Designing a minibinder for endoribonuclease YbeY

The target is YbeY from an unclassified member of the Armatimonadota, an enzyme whose family helps process ribosomal RNA. The sequence used here may be a single domain of the protein.

The site spans a helix carrying Ala46, Glu49, Leu50, Arg53 and Phe54, strands carrying Glu8, His38, Leu40, Phe66 and Asp78, and a loop running through Gln70, Phe74 and Pro75. The binder, 65 residues long, meets it mainly with a helix and a strand. Nothing here is measured in the lab: every structure and binding effect is a computational prediction.

Target sequence: MSSLHTVENATTVHVDLASLEDVLARVCGLVQVTQSVHILLSDDEAIQELNQRFRGIDSTTDVLTFPSGQREPFPLGDIAISVPYAERQAQARGVSAHNELIALIVHGVLHLVGYDDEEEDDKTAMQKRMNEIGELIGTPIDAFWTSVLHQDEE

Starting binder: MRVTVRIEDKDGEVFSLTEEPDPPSAASTVFDLMFQLFKEMDAPSEDGDPGDPKSPQIIYEPDEN

Predicted complex (target, then binder):
């Protein structure tokens, strides 16, 4: 029951934290992360301010990652995820909010370990890895899943 | 464990805060420090607005022994 990795909910929305922490631990194991990863579930306003301040984008977003750049025994990094944003995206994709949060956790961990999704080849590799992880943890993730920053308007 | 969040604005001015979280390694502590620093960066100054920062630096250190 040791919780090397953590998920904290800073919103008023009910979320099954124990399940998400279990997923985080399993994902970290699959990608051989030995340093702790810590996630804050936030609202749109908090993540929008982070996005504006650090990326110069004055809008809400789904997930932001903050690596520490340090080695053991220190944390690998921190991840912020917007629950309301995930709820809207889950509805648009036709999946549960819980499963969308899982996809965002996988995406954030992959970013912390060095995956990138800005260039097309990198984006394809990240999508493939996310899909593989989804199969291994029993929560299917669409093979073409993308973060909001790389989604085209439908 | 002690955590410092350090933010350097576009003019090279450095803002930092340090906490000993309880429990250690809490994401809420890191993000709360970021938001506190934003308030300090936005405080009125003679040089006007400092502008948006670069990526933050998050530095963990062992507790004092």

Each candidate is made from the best design so far and compared with it. All changes are to the binder.

Does F35V hurt binding? Yes, it is predicted to hurt a great deal. Phe35, on the binder's helix, lies against the target's Ala46, Glu49 and Leu50, whereas valine only grazes Leu50. The binder's Phe38 also loses the target's Glu49, and its Pro53 loses the target's Phe54. Valine seems too short to bridge the two helices.

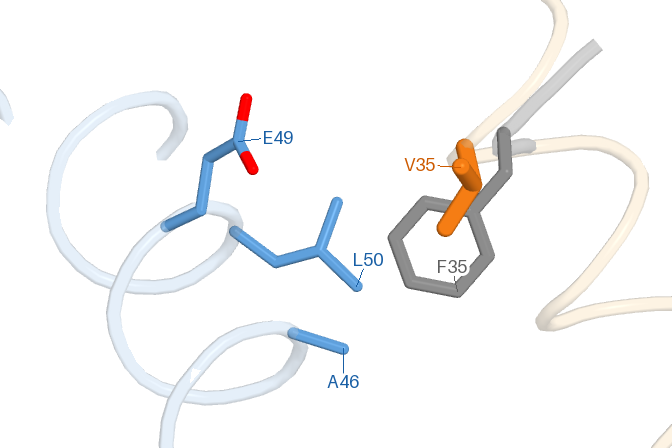
F35V beside the target's Ala46, Glu49 and Leu50, with the old side chain gray, the new one orange and target residues blue. In every panel, a dashed line is a polar contact in that particular model; some don't hold up in repeat predictions, and the text doesn't count them.

How do F35L and D49K together change affinity? They probably lower it. Leucine keeps the target's Glu49 and Leu50 but misses Ala46, and the binder's Met34 loses the target's Phe54. Binder position 49, in a loop, has no lasting contact with either side chain. Shorter reach at 35 is a plausible cause, though the charge reversal could contribute.

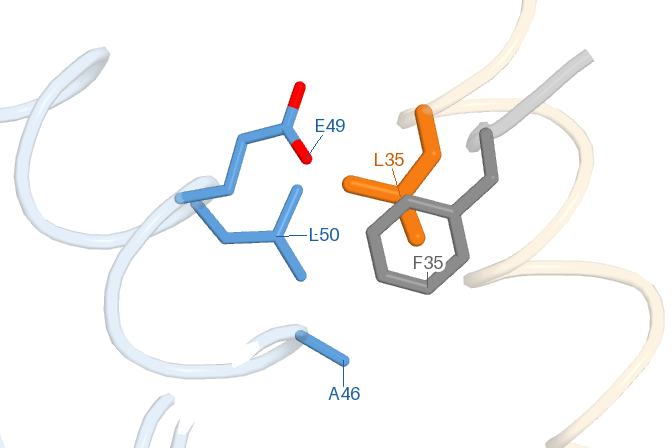
F35L with the target's Ala46, Glu49 and Leu50.

Does pairing M34F with P56N improve affinity? No, predicted affinity drops. The binder's Met34, on the helix, and Pro56, on the strand, both rest against the target's Phe54 and Phe66. Phenylalanine at 34 adds the target's Leu50, but asparagine at 56 gives up Phe66. A polar amide may suit this aromatic patch poorly, or the new ring may crowd it.

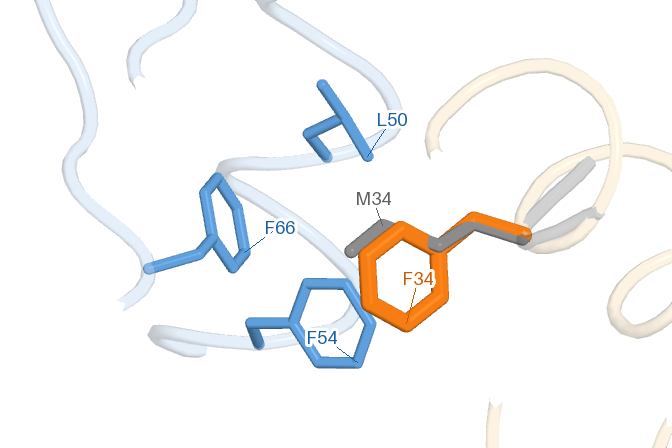
M34F with the target's Leu50, Phe54 and Phe66.

Do F31T and F38Y help, hurt or make no difference? They hurt badly, by prediction. On the binder's helix, Phe31 nestles among the target's Leu40, Leu50, Phe66, Asp78, Ile79 and Ala80, while Phe38 covers its Glu49, Leu50, Arg53 and Phe54. The candidate cannot be placed reliably on the target. A small, polar threonine would leave much of that mostly hydrophobic pocket empty, but the added hydroxyl at 38 may share the blame.

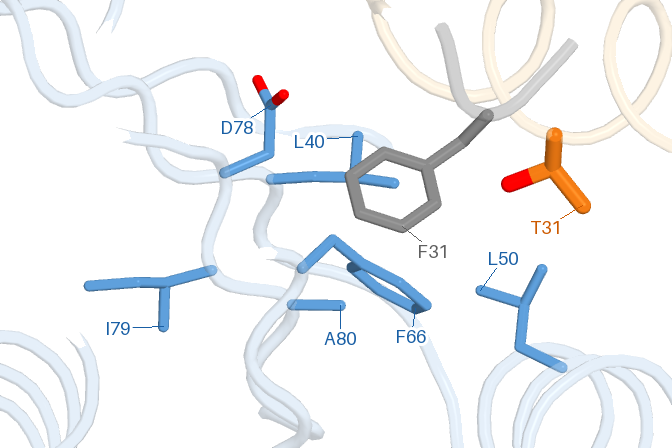
F31T amid the target's Leu40, Leu50, Phe66, Asp78, Ile79 and Ala80.

Does the candidate with A27M and F31Y lose affinity? Yes, a large loss is predicted, and its position on the target is uncertain. The binder's Ala27, early in the helix, sits close against the target's His38, Ile39 and Leu40, where methionine may not fit. Tyrosine keeps the ring at 31 but would bring a hydroxyl into greasy surroundings. Either could be responsible.

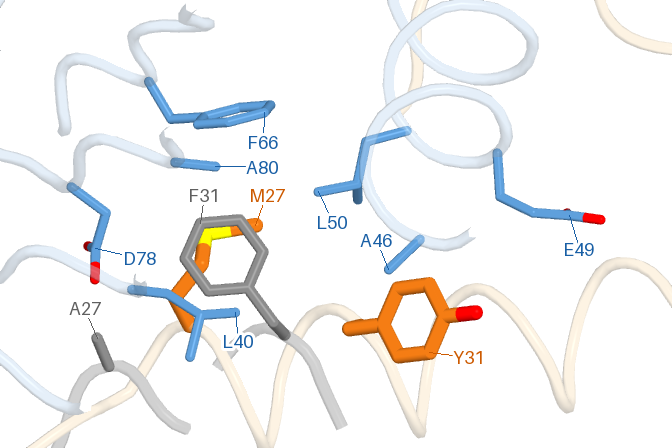
F31Y and A27M, with target residues including Leu40, Leu50, Phe66 and Asp78.

Do F31I and F38A make a better or a worse binder? A much worse one, in the prediction, again with no trustworthy bound structure. Both replacements are nonpolar, but isoleucine lacks the broad ring that lay between the target's Leu40 and Phe66, and alanine can cover little of its Arg53 and Phe54. Hydrophobicity without the size and shape appears insufficient, though the two effects cannot be separated.

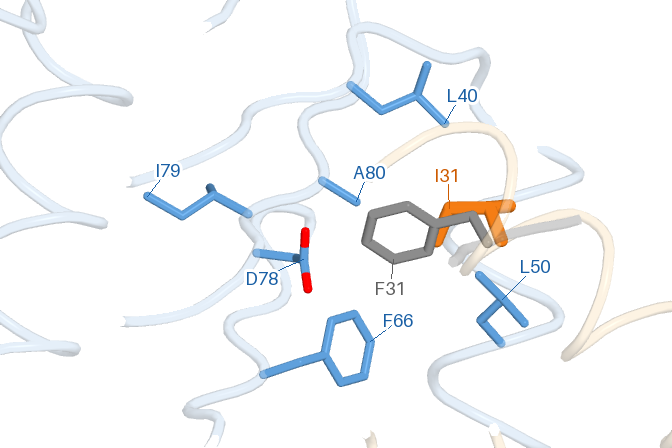
F31I with the target's Leu40, Leu50, Phe66 and nearby residues.

Does F38P hurt binding? Yes, severely, as modelled, and no dependable binding arrangement emerges. Proline removes the ring that spanned the target's helix from Glu49 to Phe54. It also lacks the backbone NH that a helix needs for hydrogen bonding, so the damage may come from distorting the binder as well as from lost contact.

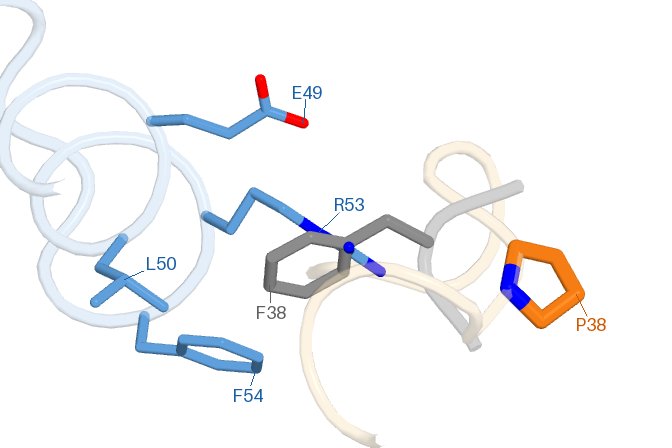
F38P facing the target's Glu49, Leu50, Arg53 and Phe54.

How does E61Q change affinity? It probably leaves it unchanged. Glu61, on the binder's strand, only brushes the target's Phe74, and glutamine does the same. The negative charge seems to matter little at this fringe of the interface.

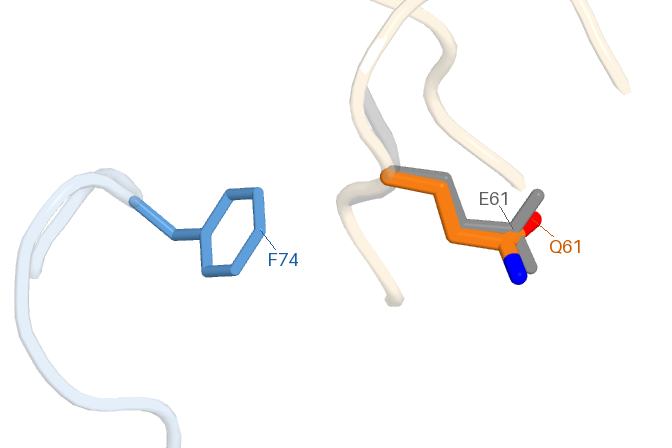
E61Q near the target's Phe74.

Does K54Y improve affinity? No, predicted affinity is about steady. The binder's Lys54, on the strand, makes glancing contact with the target's Phe54. Tyrosine skims both that residue and Arg53 but settles against neither, which may be why the extra ring earns nothing.

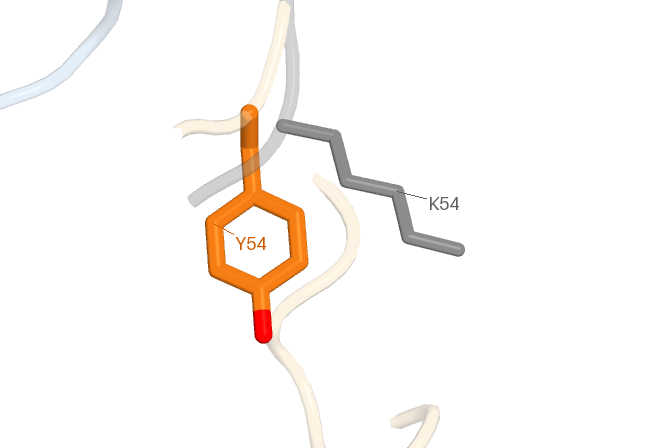
K54Y, with no target residue close enough to be drawn.

Is Y60S helpful, harmful or neutral? It is predicted to be very harmful. Tyr60, on the binder's strand, lies against the target's Ser68, Gln70, Phe74 and Pro75, with a backbone hydrogen bond to Gln70 and another hydrogen bond to Asp78. Serine loses these bonds and keeps only faint contact with Phe74 and Pro75, which the binder's Met1 also stops touching. A hydroxyl apparently needs the ring to carry it this far.

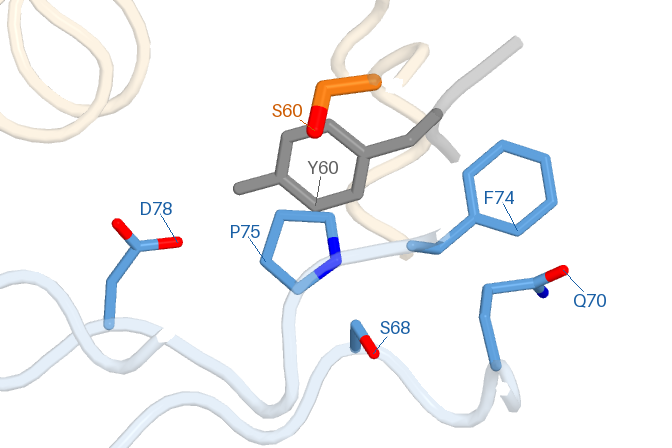
Y60S with the target's Ser68, Gln70, Phe74, Pro75 and Asp78.

Does the E61W candidate lose affinity? No, computed affinity is largely preserved. Even tryptophan does no more than graze the target's Phe74, as glutamate did. With glutamine also tolerated, binder position 61 looks poorly placed to engage the target.

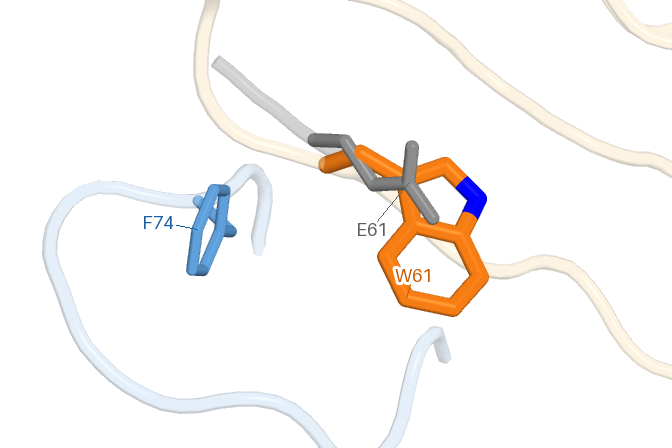
E61W near the target's Phe74.

Is the binder better or worse with A27I? Much worse, according to the prediction. Isoleucine keeps alanine's contacts with the target's His38, Ile39 and Leu40 and adds Glu8 and Asp78. However, the binder's Val30 loses the target's Asp78, and its Phe31 loses Ile79. The bulkier residue may prop the helix away from the surface, so touching more residues need not mean fitting better.

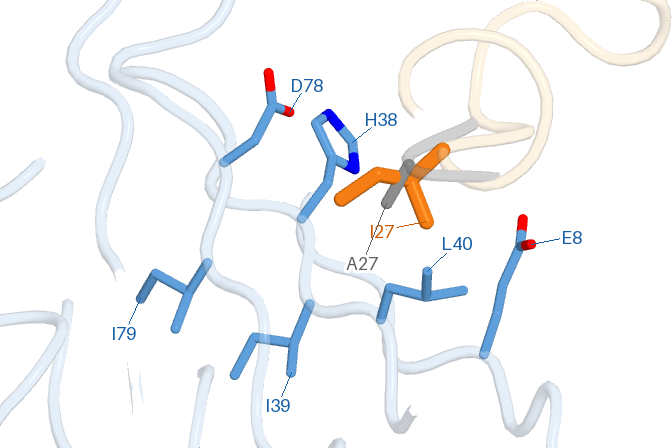
A27I among the target's Glu8, His38, Ile39, Leu40, Asp78 and Ile79.

Does P62A hurt binding? No, predicted binding is essentially unchanged. Pro62, in the binder's tail, leans on the target's Phe74, and alanine keeps that contact. A small nonpolar side chain seems to be enough, without proline's rigidity.

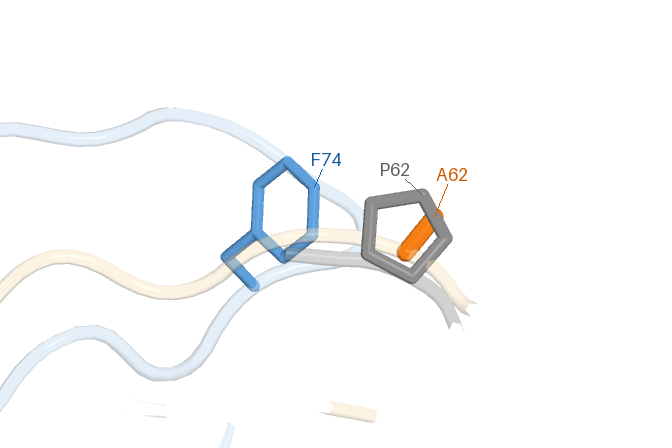
P62A beside the target's Phe74.

What does V30Y do to affinity? It probably lowers it sharply. Val30, on the binder's helix, sits against the target's Asp78, but with tyrosine there is no convincing bound structure. As at position 27, a likely explanation is that this end of the helix runs too close to the target for added bulk.

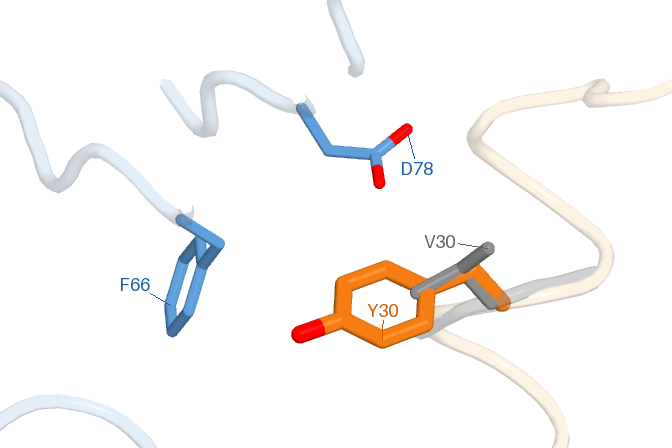
V30Y with the target's Phe66 and Asp78.

Do S25K and P56Y together improve affinity? Yes, predicted affinity improves, and this becomes the best design so far. In the loop before the binder's helix, Ser25 has no stable contact, while lysine lightly touches the target's Glu8, an opposite charge. Tyrosine at 56 meets the target's Phe54 and Phe66 as proline did, but offers them a broader, aromatic face. Either change may help, and both are carried forward.

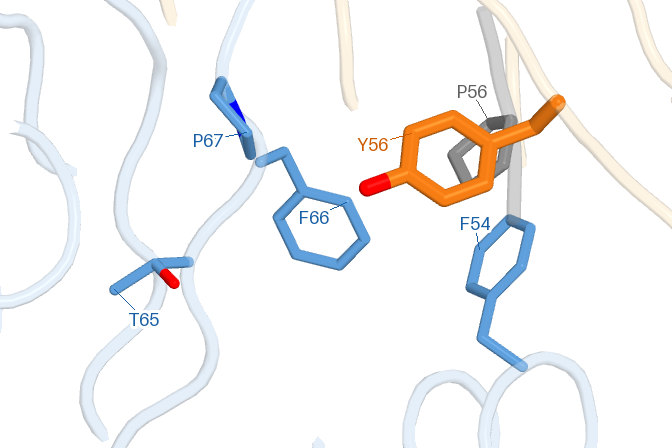
P56Y with the target's Phe54, Thr65, Phe66 and Pro67.

Do P50K and P53V help, hurt or leave things as they are? They are predicted to help, and both are kept. In the binder's loop after the helix, Pro50 only skims the target's Arg53, whereas lysine lies against it. Valine retains proline's contacts with the target's Arg53 and Phe54 and adds a backbone-to-backbone hydrogen bond with Arg53, although the binder's Ile7 loses Phe54. Replacing the prolines frees backbone NH groups and may let the loop settle closer, but neither change can be credited alone.

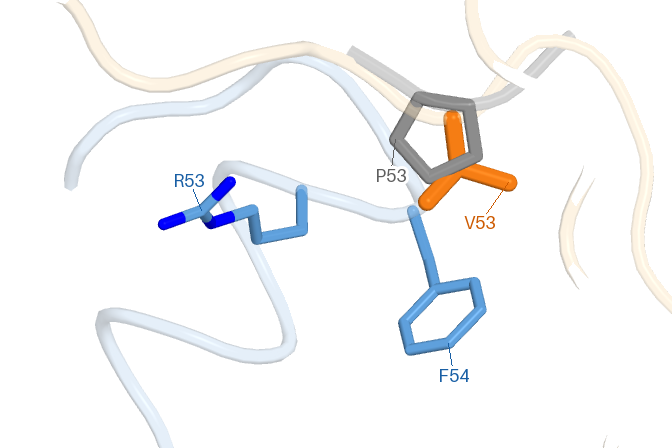
P53V beside the target's Arg53 and Phe54.

Does the candidate with P23E and Y56F lose affinity? Yes, the prediction shows a loss. Glutamate gives up the faint contact between Pro23, in the loop before the binder's helix, and the target's Thr6. Phenylalanine at 56 meets the target's Phe54 and Phe66 just as tyrosine does. These small contact differences do not explain the drop.

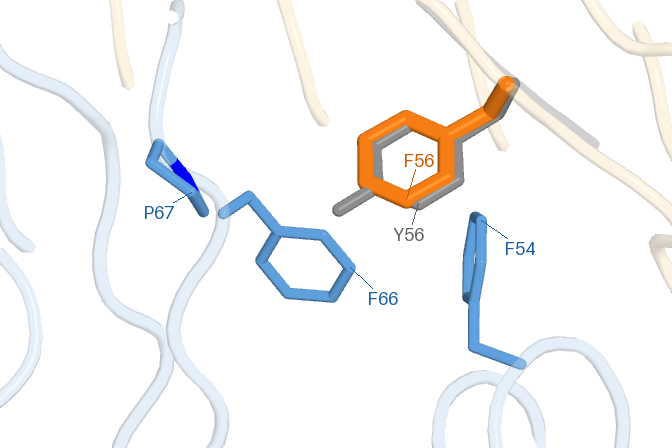
Y56F with the target's Phe54, Phe66 and Pro67.

Does P24S make a better or a worse binder? A better one, by prediction, and the change is carried forward. The binder's Pro24 grazes the target's Thr6 and Glu8, and serine grazes only Glu8, so contacts do not account for the gain. Perhaps a more flexible loop lets the nearby helix seat more comfortably.

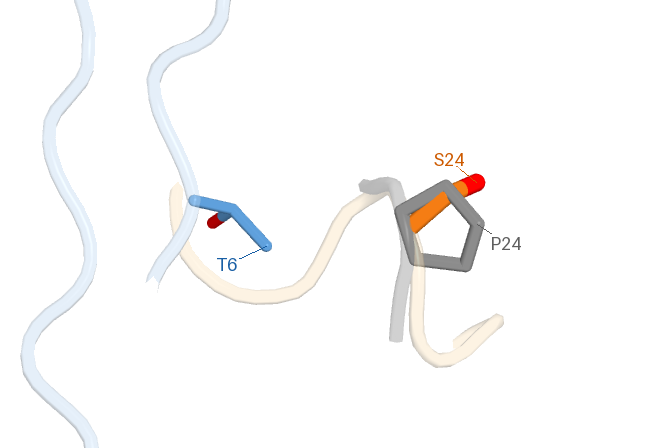
P24S near the target's Thr6.

Does P23E on its own hurt binding? No, predicted binding stays about the same, and the change is not kept. Glutamate brushes the target's Thr6, as proline did, along with His38, and the binder's Asp52 gains a hydrogen bond to the target's Gln52 without evident benefit. This points to Y56F as the likelier cause of the earlier drop, although the binder now also carries Ser24.

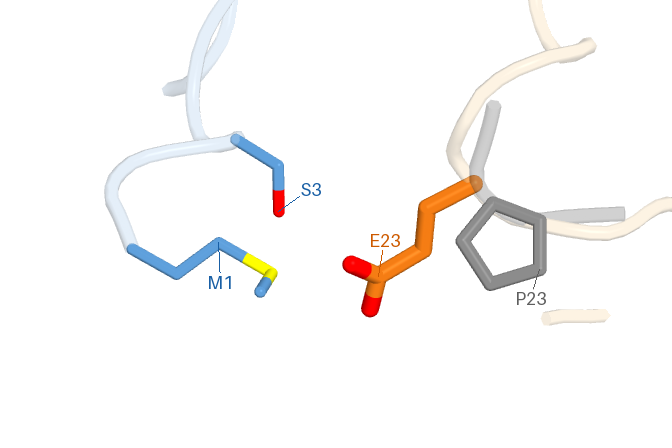
P23E with the target's Met1 and Ser3.

The best design overall carries P24S, S25K, P50K, P53V and P56Y. It is predicted to bind far better than the starting design, and its interface is modelled with confidence.

Final binder: MRVTVRIEDKDGEVFSLTEEPDPSKAASTVFDLMFQLFKEMDAPSEDGDKGDVKSYQIIYEPDEN

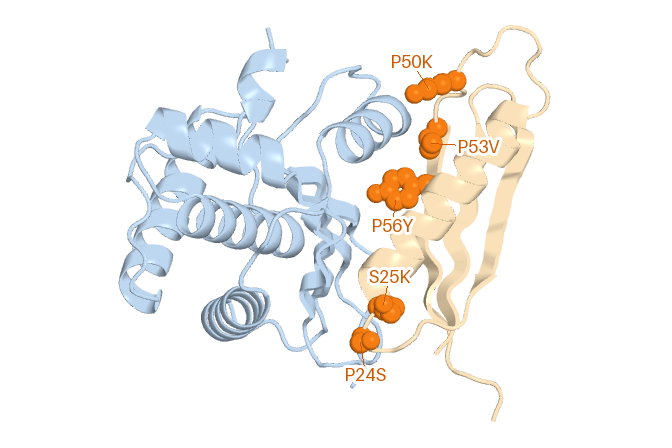
The final complex, with the target pale blue, the binder pale orange and side chains that differ from the start as orange spheres.

For this target, the predictions favor a binder helix with phenylalanines at 31, 35 and 38. The first fills the pocket around the target's Leu40, Leu50 and Phe66, and the others cover the target's helix. The evidence is cleanest at 35, since 31 was only changed in pairs and 38 alone only to proline. On the binder's strand, they favor Tyr60, which combines a ring against the target's loop with a hydrogen bond to its Asp78, and more tentatively Tyr56 against its Phe54 and Phe66. The final model also keeps Met34 on that aromatic patch, hydrogen bonds from the binder's Ala27 and Ser28 to the target's Glu8, and a salt bridge from the binder's Asp42 to the target's Arg53.

Around that core, the predictions favor serine at binder position 24, lysine at 25 alongside Tyr56, and the pair Lys50 and Val53 by the target's Arg53. Binder positions 23, 54, 61 and 62 tolerate the replacements tried. They argue against added bulk at 27 or 30, proline within the helix, and shrinking the aromatic side chains that carry the interface.